Reshaping a nanobody against a bacterial chagasin domain

A methionine stands out from an exposed strand of the target, a bacterial chagasin domain-containing protein of proteinase inhibitor family I42. The binder is a nanobody, and both chains are numbered sequentially, without an antibody scheme. Every structure and binding effect here is predicted by computation, not measured.

Target sequence: MAEINPIVVMGVAGKVVDLPVAQGPATGYSWVLDLPPGVVRVEDAPAKQSDSEKLLGASASGAMRVVAPKGNYRLTARLVRPWEPDNPATTMLIDLVIG

Starting binder: QVQLVESGGGLVQPGGSLRLSCAASGSLGSDKLHGWYRQAPGKQRELVAHILYDGNARYADSVKGRFTISRDNAKNTVYLQMNSLKPEDTAVYYCNERKITRLGNVYVATNEDQSWGQGTQVTVSS

The two are predicted to dock like this:
């Protein structure tokens, strides 16, 4: 069943925003972000604490991260095999709200 | 948990107006995202509009300039004012509430822990 509403992520202008998208282990699939103008991808969160991390609110391991000015943006994340980038297994819509 | 009850739907001519209401059984709260969605026969449910406690609202492109979402905290009610209605606006309209939670260094509203109303029919027909 397709996603019926976008996930909404709320952040602050000029601050790094962790997206709810991180690469999974050994699946053969990778997440690819399609970013609108103004949204800049930065280095992913460290991939660590291999599941020992259970703190609510802690940064997600391996999370893809962006920075953007104040505004509302629609991001698309596509889960693809690297050799078939135009044939995604799934697509996630993200409404990024930067205040 | 929270109960959402929509009202205000009906049959209207093209160019007409309707105001939908969504009464919540509890406080709208600053930790909630409220929205209106619609589903036409044979189509997927789609976002029409959503609103945060601070008034930040987002609209689907197909309704921008014609629809306005608002909230009344004293009455625990979310509204959708629909103007200049077209036949393609014909659908069941649903009220939605999603909890805002922390994920890492940000706040998110996911598809978990959400509530839906039972829907109200809007039919735009000449």
């Amino acid at each position: 069943m397709a996603e019926i509403n976008p996930i909404v992520v709320m952040g602050v202008a000029g601050k790094v925003v962790d997206l709810p998208v991180a690469q999974g282990p050994a699946t053969g699939y990778s997440w690819v972000l399609d970013l609108p103008p103004g949204v800049v991808r930065v280095e992913d969160a460290p991939a660590k604490q291999s599941d020992s991390e259970k703190l609510l609110g802690a940064s997600a391991s391996g999370a893809m991260r962006v920075v953007a000015p104040k505004g509302n943006y629609r991001l698309t994340a596509r889960l693809v095999r690297p050799w078939e980038p135009d044939n995604p297994a799934t697509t996630m819509l993200i409404d990024l709200v930067i205040g | 948990q929270v109960q959402l009850v929509e009202s205000g739907g009906g049959l209207v001519q093209p160019g007409g107006s309707l105001r939908l209401s969504c009464a919540a059984s509890g406080s709208l709260g600053s930790d909630k995202l409220h929205g209106w969605y619609r589903q036409a026969p044979g189509k997927q449910r789609e976002l029409v509009a959503h609103i945060l406690y601070d008034g930040n609202a987002r609209y689907a492109d197909s309704v921008k300039g014609r629809f306005t979402i608002s909230r009344d905290n004293a009455k625990n009610t979310v509204y959708l004012q629909m103007n200049s209605l077209k036949p393609e606006d014909t659908a069941v309209y649903y009220c939605n509430e999603r909890k805002i939670t922390r994920l890492g260094n940000v706040y998110v509203a996911t598809n978990e822990d959400q509530s839906w109303g039972q829907g109200t029919q809007v039919t735009v027909s000449s």

Initially, the binder's third variable loop, CDR3, pairs with that strand through backbone hydrogen bonds to target Val8 and Met10, while CDR2 reaches target Asp95. Each trial replaces binder residues in the incumbent, the best design so far.

Would Asn105 to Arg with Ala109 to Asn, both in CDR3, likely compromise the binder's hold? Yes, it is predicted to weaken, and the starting design stays. Asn105 originally hydrogen-bonds to the backbone of target Val16 and Asp18, and Ala109 pairs with target Val8. Larger side chains may crowd these places, but the variant cannot be positioned reliably.

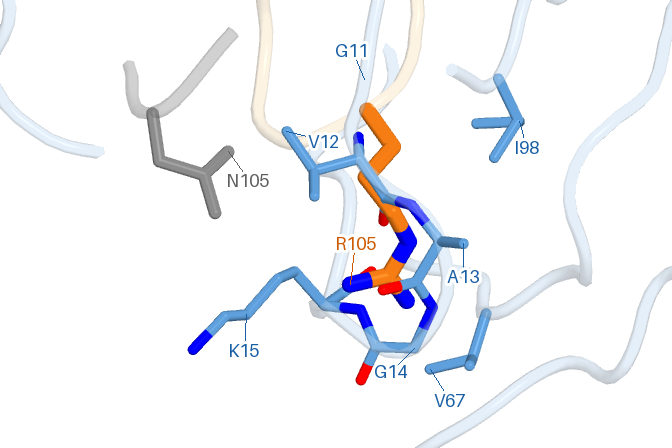
Asn105 to Arg, overlaid on the earlier pose near target Val12, Ala13 and Lys15, with the old side chain gray, the new one orange and target residues blue. Dashes in these pictures mark polar contacts in a single prediction; the discussion ignores those that don't recur across predictions.

How would you characterise the outcome of Val106 to Ser with Asn111 to Glu in CDR3? Predicted binding improves greatly, and both replacements are kept. Ser106 gives up valine's contact with target Val9, stays against Val17 and hydrogen-bonds to the Asp18 backbone. Glu111 turns a simple contact with target Asn5 into a hydrogen bond. These polar partnerships may outweigh the backbone bonds that the binder's Asn105 side chain loses.

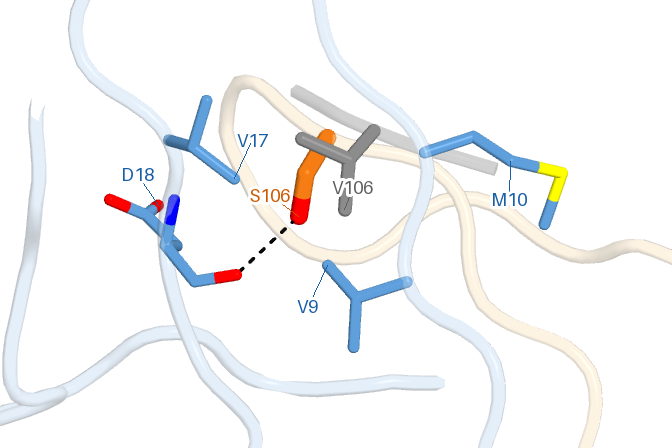
Val106 to Ser beside target Val9, Met10, Val17 and Asp18.

Is Leu103 to Met with Asn105 to Gly, in CDR3, predicted to improve on the incumbent? No, it is a step backward. Met103 still covers target Asp18, Leu19 and Pro20 but misses Ala58, while Gly105 keeps the backbone bond to target Asp18. Both newcomers are more flexible, which may leave the loop less settled.

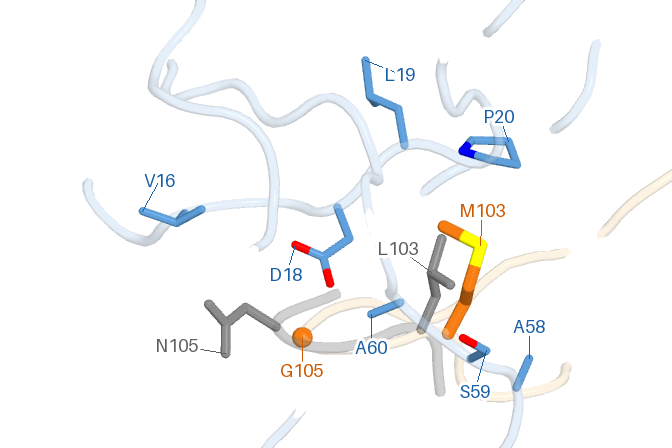
Leu103 to Met and Asn105 to Gly near target Asp18, Leu19, Pro20 and Ala58.

Would Ser106 to Ala with Thr110 to Asn, in CDR3, likely loosen the hold? Yes, the predicted loss is large, and no dependable pose emerges. Alanine lacks the hydroxyl that serine offers the target's Asp18 backbone, and asparagine is more polar than the threonine resting against target Ile7. Either could contribute.

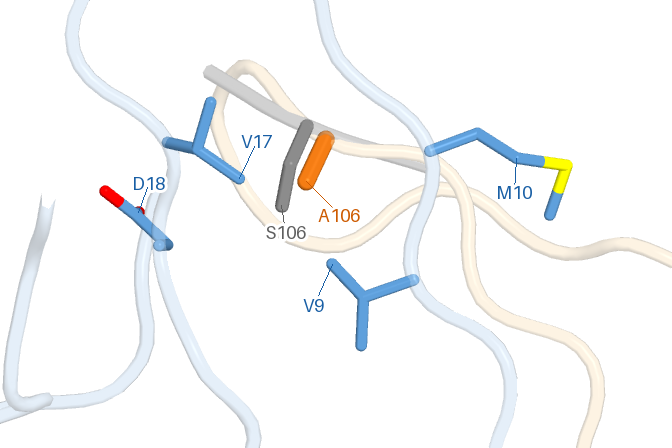
Ser106 to Ala near target Val17 and Asp18.

What is the outcome of Leu103 to Tyr with Asp113 to Tyr in CDR3? Predicted binding improves, and this pair is carried forward. Tyr103 lies across target Asp18, Leu19 and Pro20, reaching Ala60 instead of Ala58. Binder Asn105 gains a hydrogen bond to target Ser59, and binder Val108 meets Pro20. A broad ring plausibly suits this proline-bearing patch. Position 113 has no lasting target contact before or after, though an indirect effect remains possible.

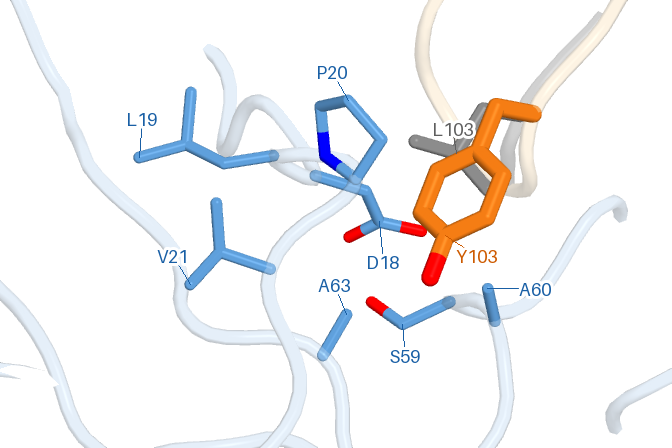
Leu103 to Tyr beside target Asp18, Leu19, Pro20 and Ala60.

Does Tyr103 to Asp with Asn105 to His promise an improvement? No, it is predicted to be a long step backward, with no trustworthy placement. Aspartate would trade the ring for a negative charge near target Asp18, and histidine may not reproduce asparagine's hydrogen bond to target Ser59.

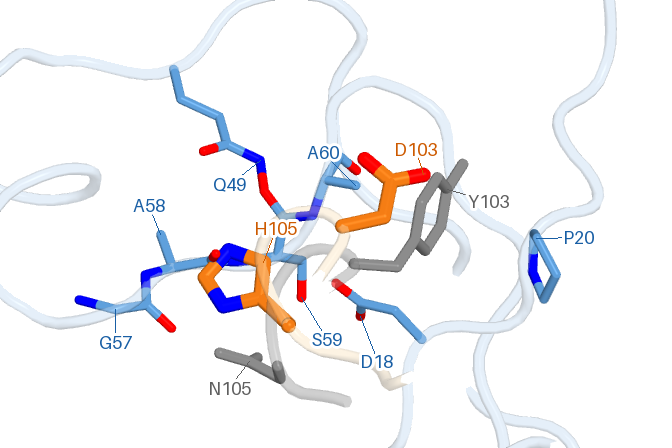
Tyr103 to Asp and Asn105 to His, overlaid on the earlier pose near target Asp18, Pro20 and Ser59.

Would Leu52 to Phe in CDR2, with Tyr103 to Met, likely compromise the hold? Yes, severely in the prediction. Phe52 keeps leucine's contacts with target Met10 and Val97, but Met103 no longer reaches target Ala60. Hydrogen bonds from binder His50 to target Asp95 and from binder Asn56 to target Asn72 disappear, perhaps because the bulkier residue at 52 displaces its neighbours.

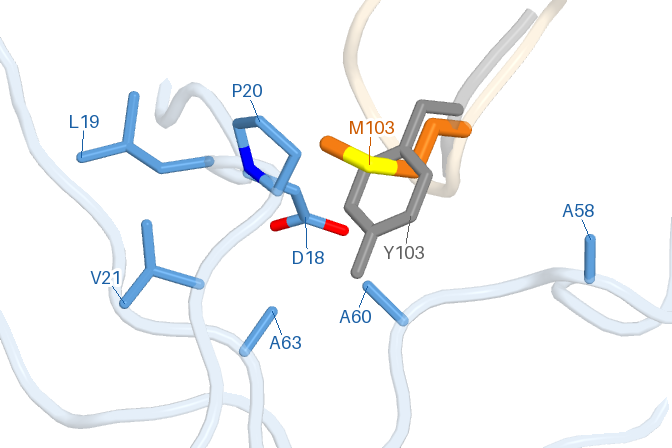
Tyr103 to Met near target Asp18, Leu19, Pro20 and Ala60.

How does binding respond to Arg58 to Gly in CDR2 with Gly104 to Arg in CDR3? It is predicted to be impaired. Arg58, though near the like-charged target Arg74, forms a salt bridge with target Asp95 and bonds to the Tyr73 backbone; glycine merely grazes target Asn72. Arg104 leans on target Asp18 and Ala63, where glycine made little contact. The binder shifts, and its Leu47 and His50 lose hydrogen bonds to target Glu3 and Asp95 respectively, apparently a poor exchange.

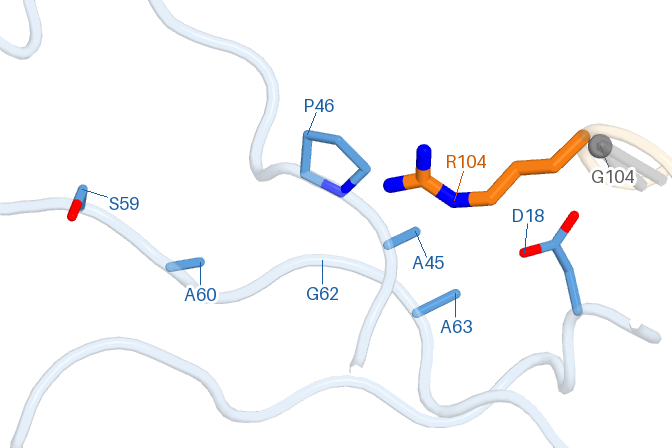
Gly104 to Arg near target Asp18, Ser59, Ala60 and Ala63.

Is Tyr103 to Ile with Gly104 to Ile expected to beat the incumbent? No, it falls far behind, and its placement is uncertain. The ring over target Pro20 is gone, and adjacent side chains that branch close to the backbone may prevent a turn that glycine allows.

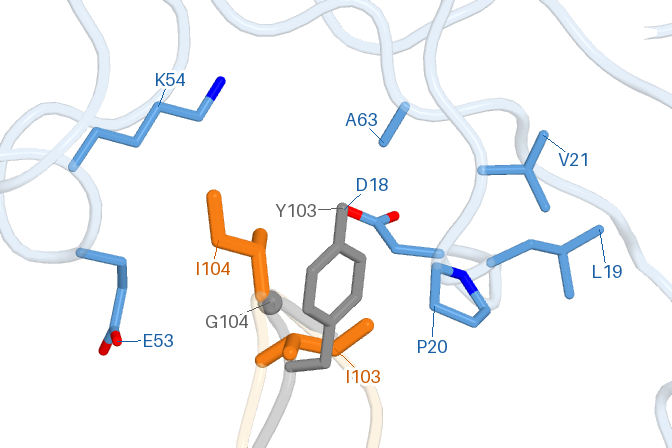
Tyr103 to Ile and Gly104 to Ile near target Asp18, Leu19 and Pro20.

Would Tyr59 to Asn in CDR2, with Tyr107 to Leu in CDR3, likely weaken the hold? Unlikely; it is predicted to tighten, and the variant becomes the incumbent. Leu107 preserves both the backbone pairing and the packing with target Met10. Asn59 drops tyrosine's faint contact with target Glu3, while binder Arg58 gains a salt bridge to that glutamate. The bridge may explain the gain, but neither replacement can be credited alone.

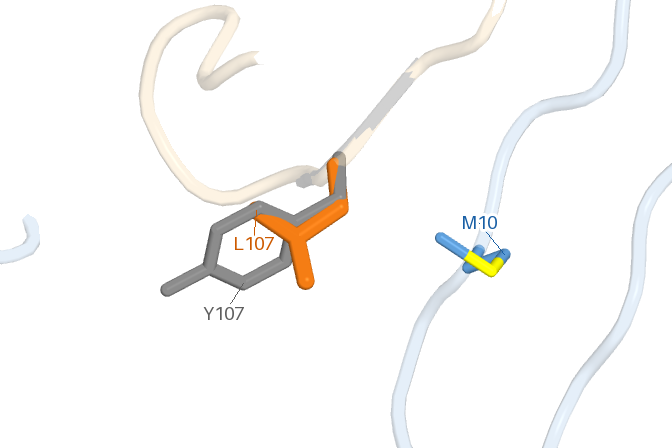
Tyr107 to Leu beside target Met10.

How would you characterise Arg58 to Gly with Ser106 to Thr? Predicted binding is greatly impaired, leaving no credible pose. Glycine cannot form the salt bridges to target Glu3 and Asp95, and threonine's extra methyl may fit poorly beside target Asp18. Both variants lacking Arg58 fare worse, which suggests that its charge is useful.

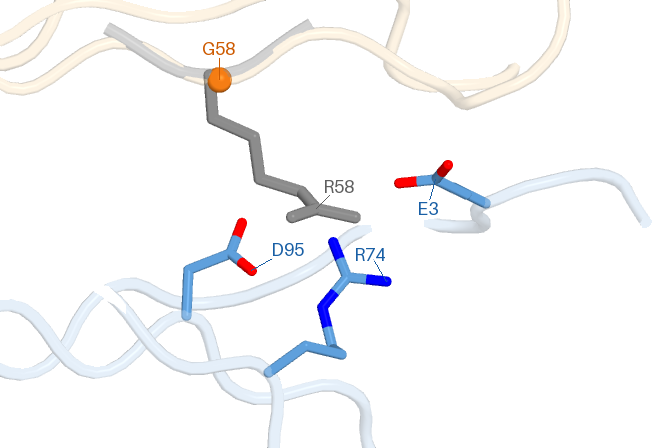
Arg58 to Gly, overlaid on the earlier pose near target Glu3, Arg74 and Asp95.

Is Asn56 to Arg in CDR2, with Ala109 to Leu, a predicted improvement? No, it is much worse, and the binder cannot be placed with confidence. Asn56 normally hydrogen-bonds to target Asn72, and Ala109 pairs with target Val8. As with asparagine at 109 earlier, extra bulk may obstruct the strand pairing, although the long arginine could also be responsible.

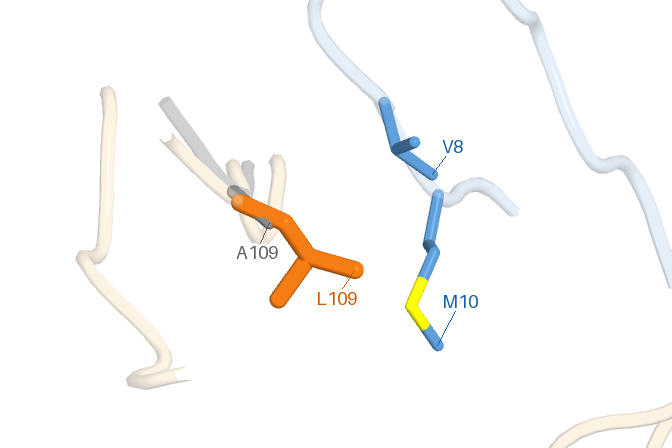
Ala109 to Leu near target Val8 and Met10.

Would Asn56 to Ala with Tyr103 to Ser likely compromise the hold? Yes, a marked weakening is predicted. Ala56 loses the bond to target Asn72 and only brushes Val97. Ser103 seems too short for the patch that tyrosine covers and makes no lasting contact. Binder Val108 also leaves target Pro20.

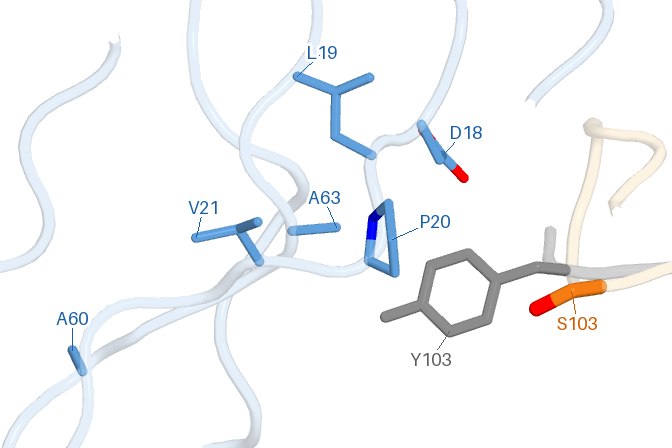
Tyr103 to Ser near target Asp18, Leu19, Pro20 and Ala60.

What happens to binding with Tyr103 to Val and Leu107 to Val? It is predicted to deteriorate sharply, and no convincing pose results. Valine is hydrophobic but short, so it may reach neither across target Pro20 from 103 nor along target Met10 from 107.

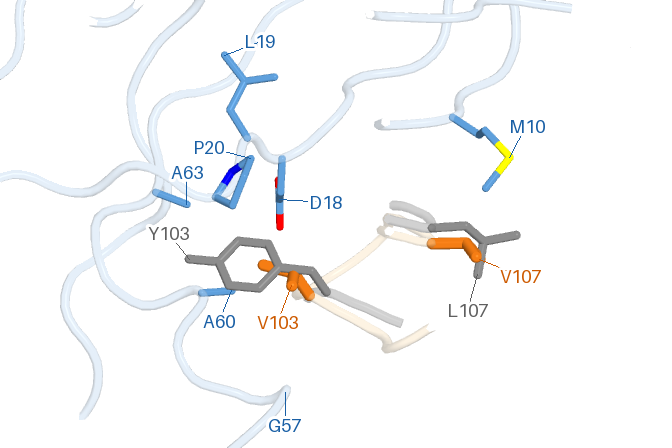
Tyr103 to Val and Leu107 to Val near target Met10, Asp18 and Pro20.

Is Ser106 to Gly with Leu107 to Tyr predicted to be an advance? No, it is roughly equal, and the incumbent stays. Tyr107 keeps the pairing and packing with target Met10. Gly106 loses serine's bond to target Asp18, but binder Tyr103 and Gly104 gain hydrogen bonds to the backbone of target Ala60 and Gly57, respectively. The loop seems to compensate, so serine's hydroxyl is not indispensable.

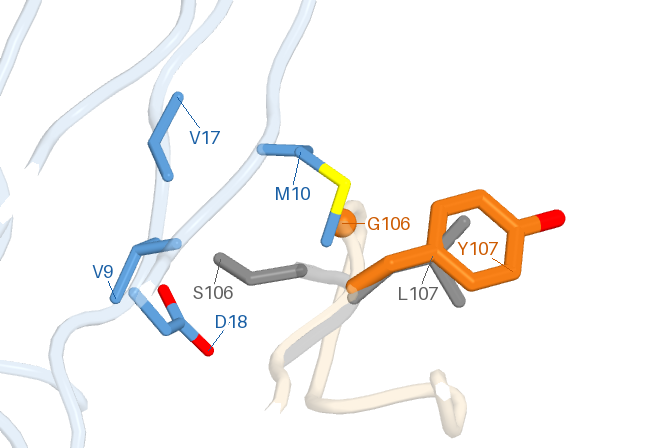
Ser106 to Gly and Leu107 to Tyr near target Met10, Val17 and Asp18.

Would Tyr103 to Phe with Leu107 to Phe likely loosen the hold? Unlikely; the predicted hold is about the same, and neither is adopted. Phe103 still covers target Asp18, Leu19 and Pro20, touching Ala63 in place of Ala60, while Phe107 retains leucine's contacts with target Met10. The ring at 103 therefore appears to matter more than its hydroxyl.

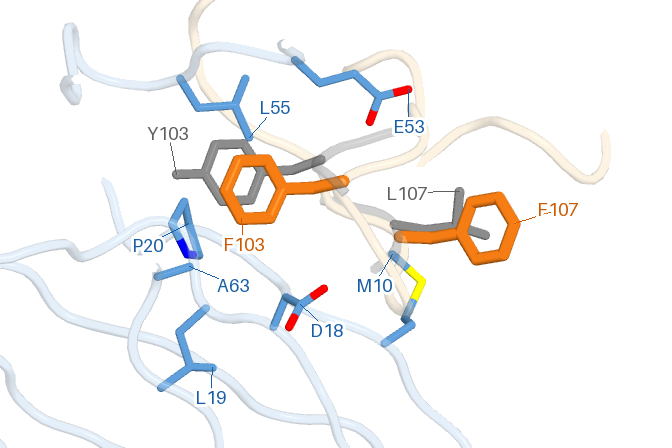
Tyr103 to Phe and Leu107 to Phe near target Met10, Pro20 and Ala63.

How would you characterise Leu52 to Met with Arg98 to Ala in CDR3? Predicted binding is heavily impaired. Met52 keeps target Met10 but loses Val97, and Ala98 gives up arginine's hydrogen bonds to target Asn5 and the Pro6 backbone. The binder moves, with new framework contacts apparently failing to make up for those lost at target Ala2, Ile4 and Val8.

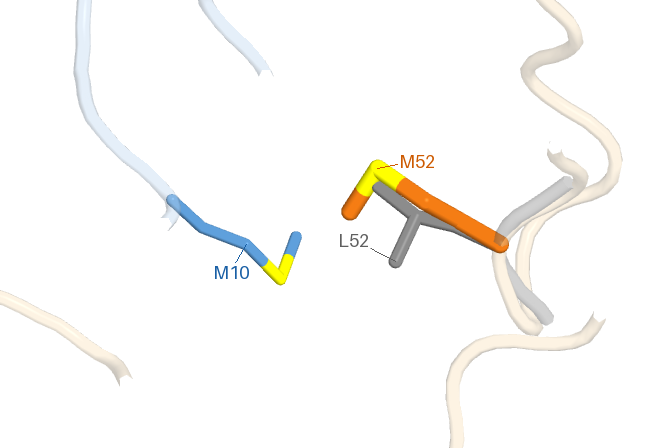
Leu52 to Met beside target Met10, with the old binder overlaid on the new pose.

Is Leu107 to Arg with Thr110 to Ser expected to outdo the incumbent? No, they are roughly level, so the incumbent remains. Arg107 keeps the backbone pairing and lies against target Met10, presumably using its hydrocarbon stem. Ser110 still touches target Ile7. Binder Arg98 loses its bond to target Asn5 without an evident net cost.

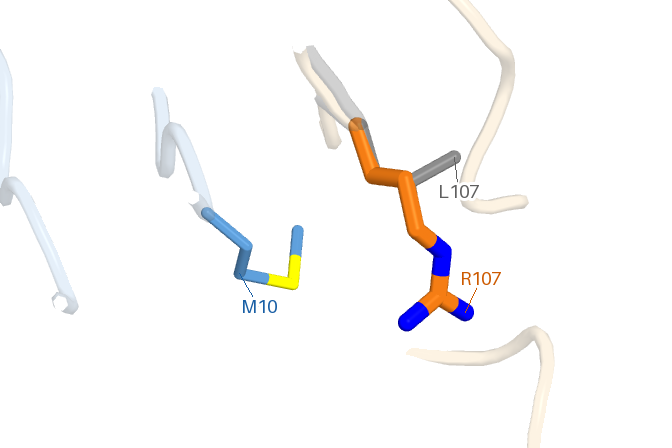
Leu107 to Arg beside target Met10.

Would Tyr103 to Asn with Gly104 to Leu likely compromise the hold? Yes, the prediction is far weaker. Asn103 scarcely reaches target Pro20, and binder Val108 loses contact with it too. Leu104 settles against target Asp18, but that seems a poor substitute for the ring's broad coverage.

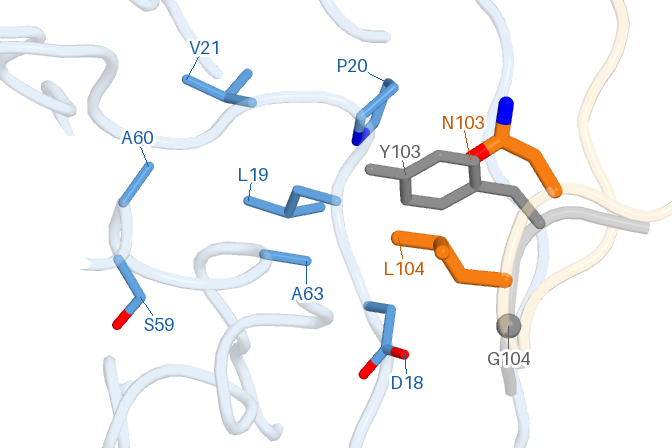
Tyr103 to Asn and Gly104 to Leu near target Asp18, Leu19 and Pro20.

The best design overall comes from the tenth trial and carries Tyr59 to Asn, Leu103 to Tyr, Val106 to Ser, Tyr107 to Leu, Asn111 to Glu and Asp113 to Tyr. It is predicted to bind far better than the start, with a confidently modelled interface.

Final binder: QVQLVESGGGLVQPGGSLRLSCAASGSLGSDKLHGWYRQAPGKQRELVAHILYDGNARNADSVKGRFTISRDNAKNTVYLQMNSLKPEDTAVYYCNERKITRYGNSLVATEEYQSWGQGTQVTVSS

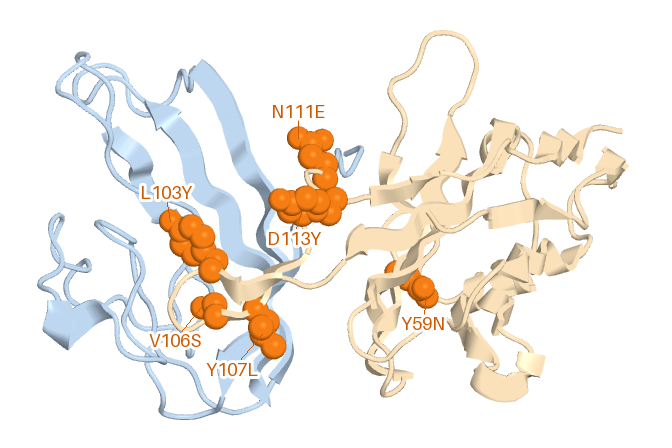
The final complex, with the target pale blue, the binder pale orange and side chains that differ from the start as orange spheres.

Because replacements come in pairs, preferences at single positions are inferences. The predictions favor a CDR3 that pairs its backbone with target Val8 and Met10, with a small alanine at binder position 109. Position 107 accepts leucine, tyrosine, phenylalanine or arginine, all long enough to lie along the methionine. The target's Asp18, Leu19 and Pro20 patch is best served by an aromatic ring at 103, followed by glycine at 104. Serine suits 106, with glycine tolerated in one combination.

Around this core, the predictions favor binder Leu52 against target Met10 and Val97, Arg58 bridging target Glu3 and Asp95, His50 bonding to target Asp95, Asn56 to target Asn72, and Arg98 and Glu111 near target Asn5. They argue against short or flexible side chains at 103, added bulk at 104 or 109, and stripping the arginines from 58 or 98.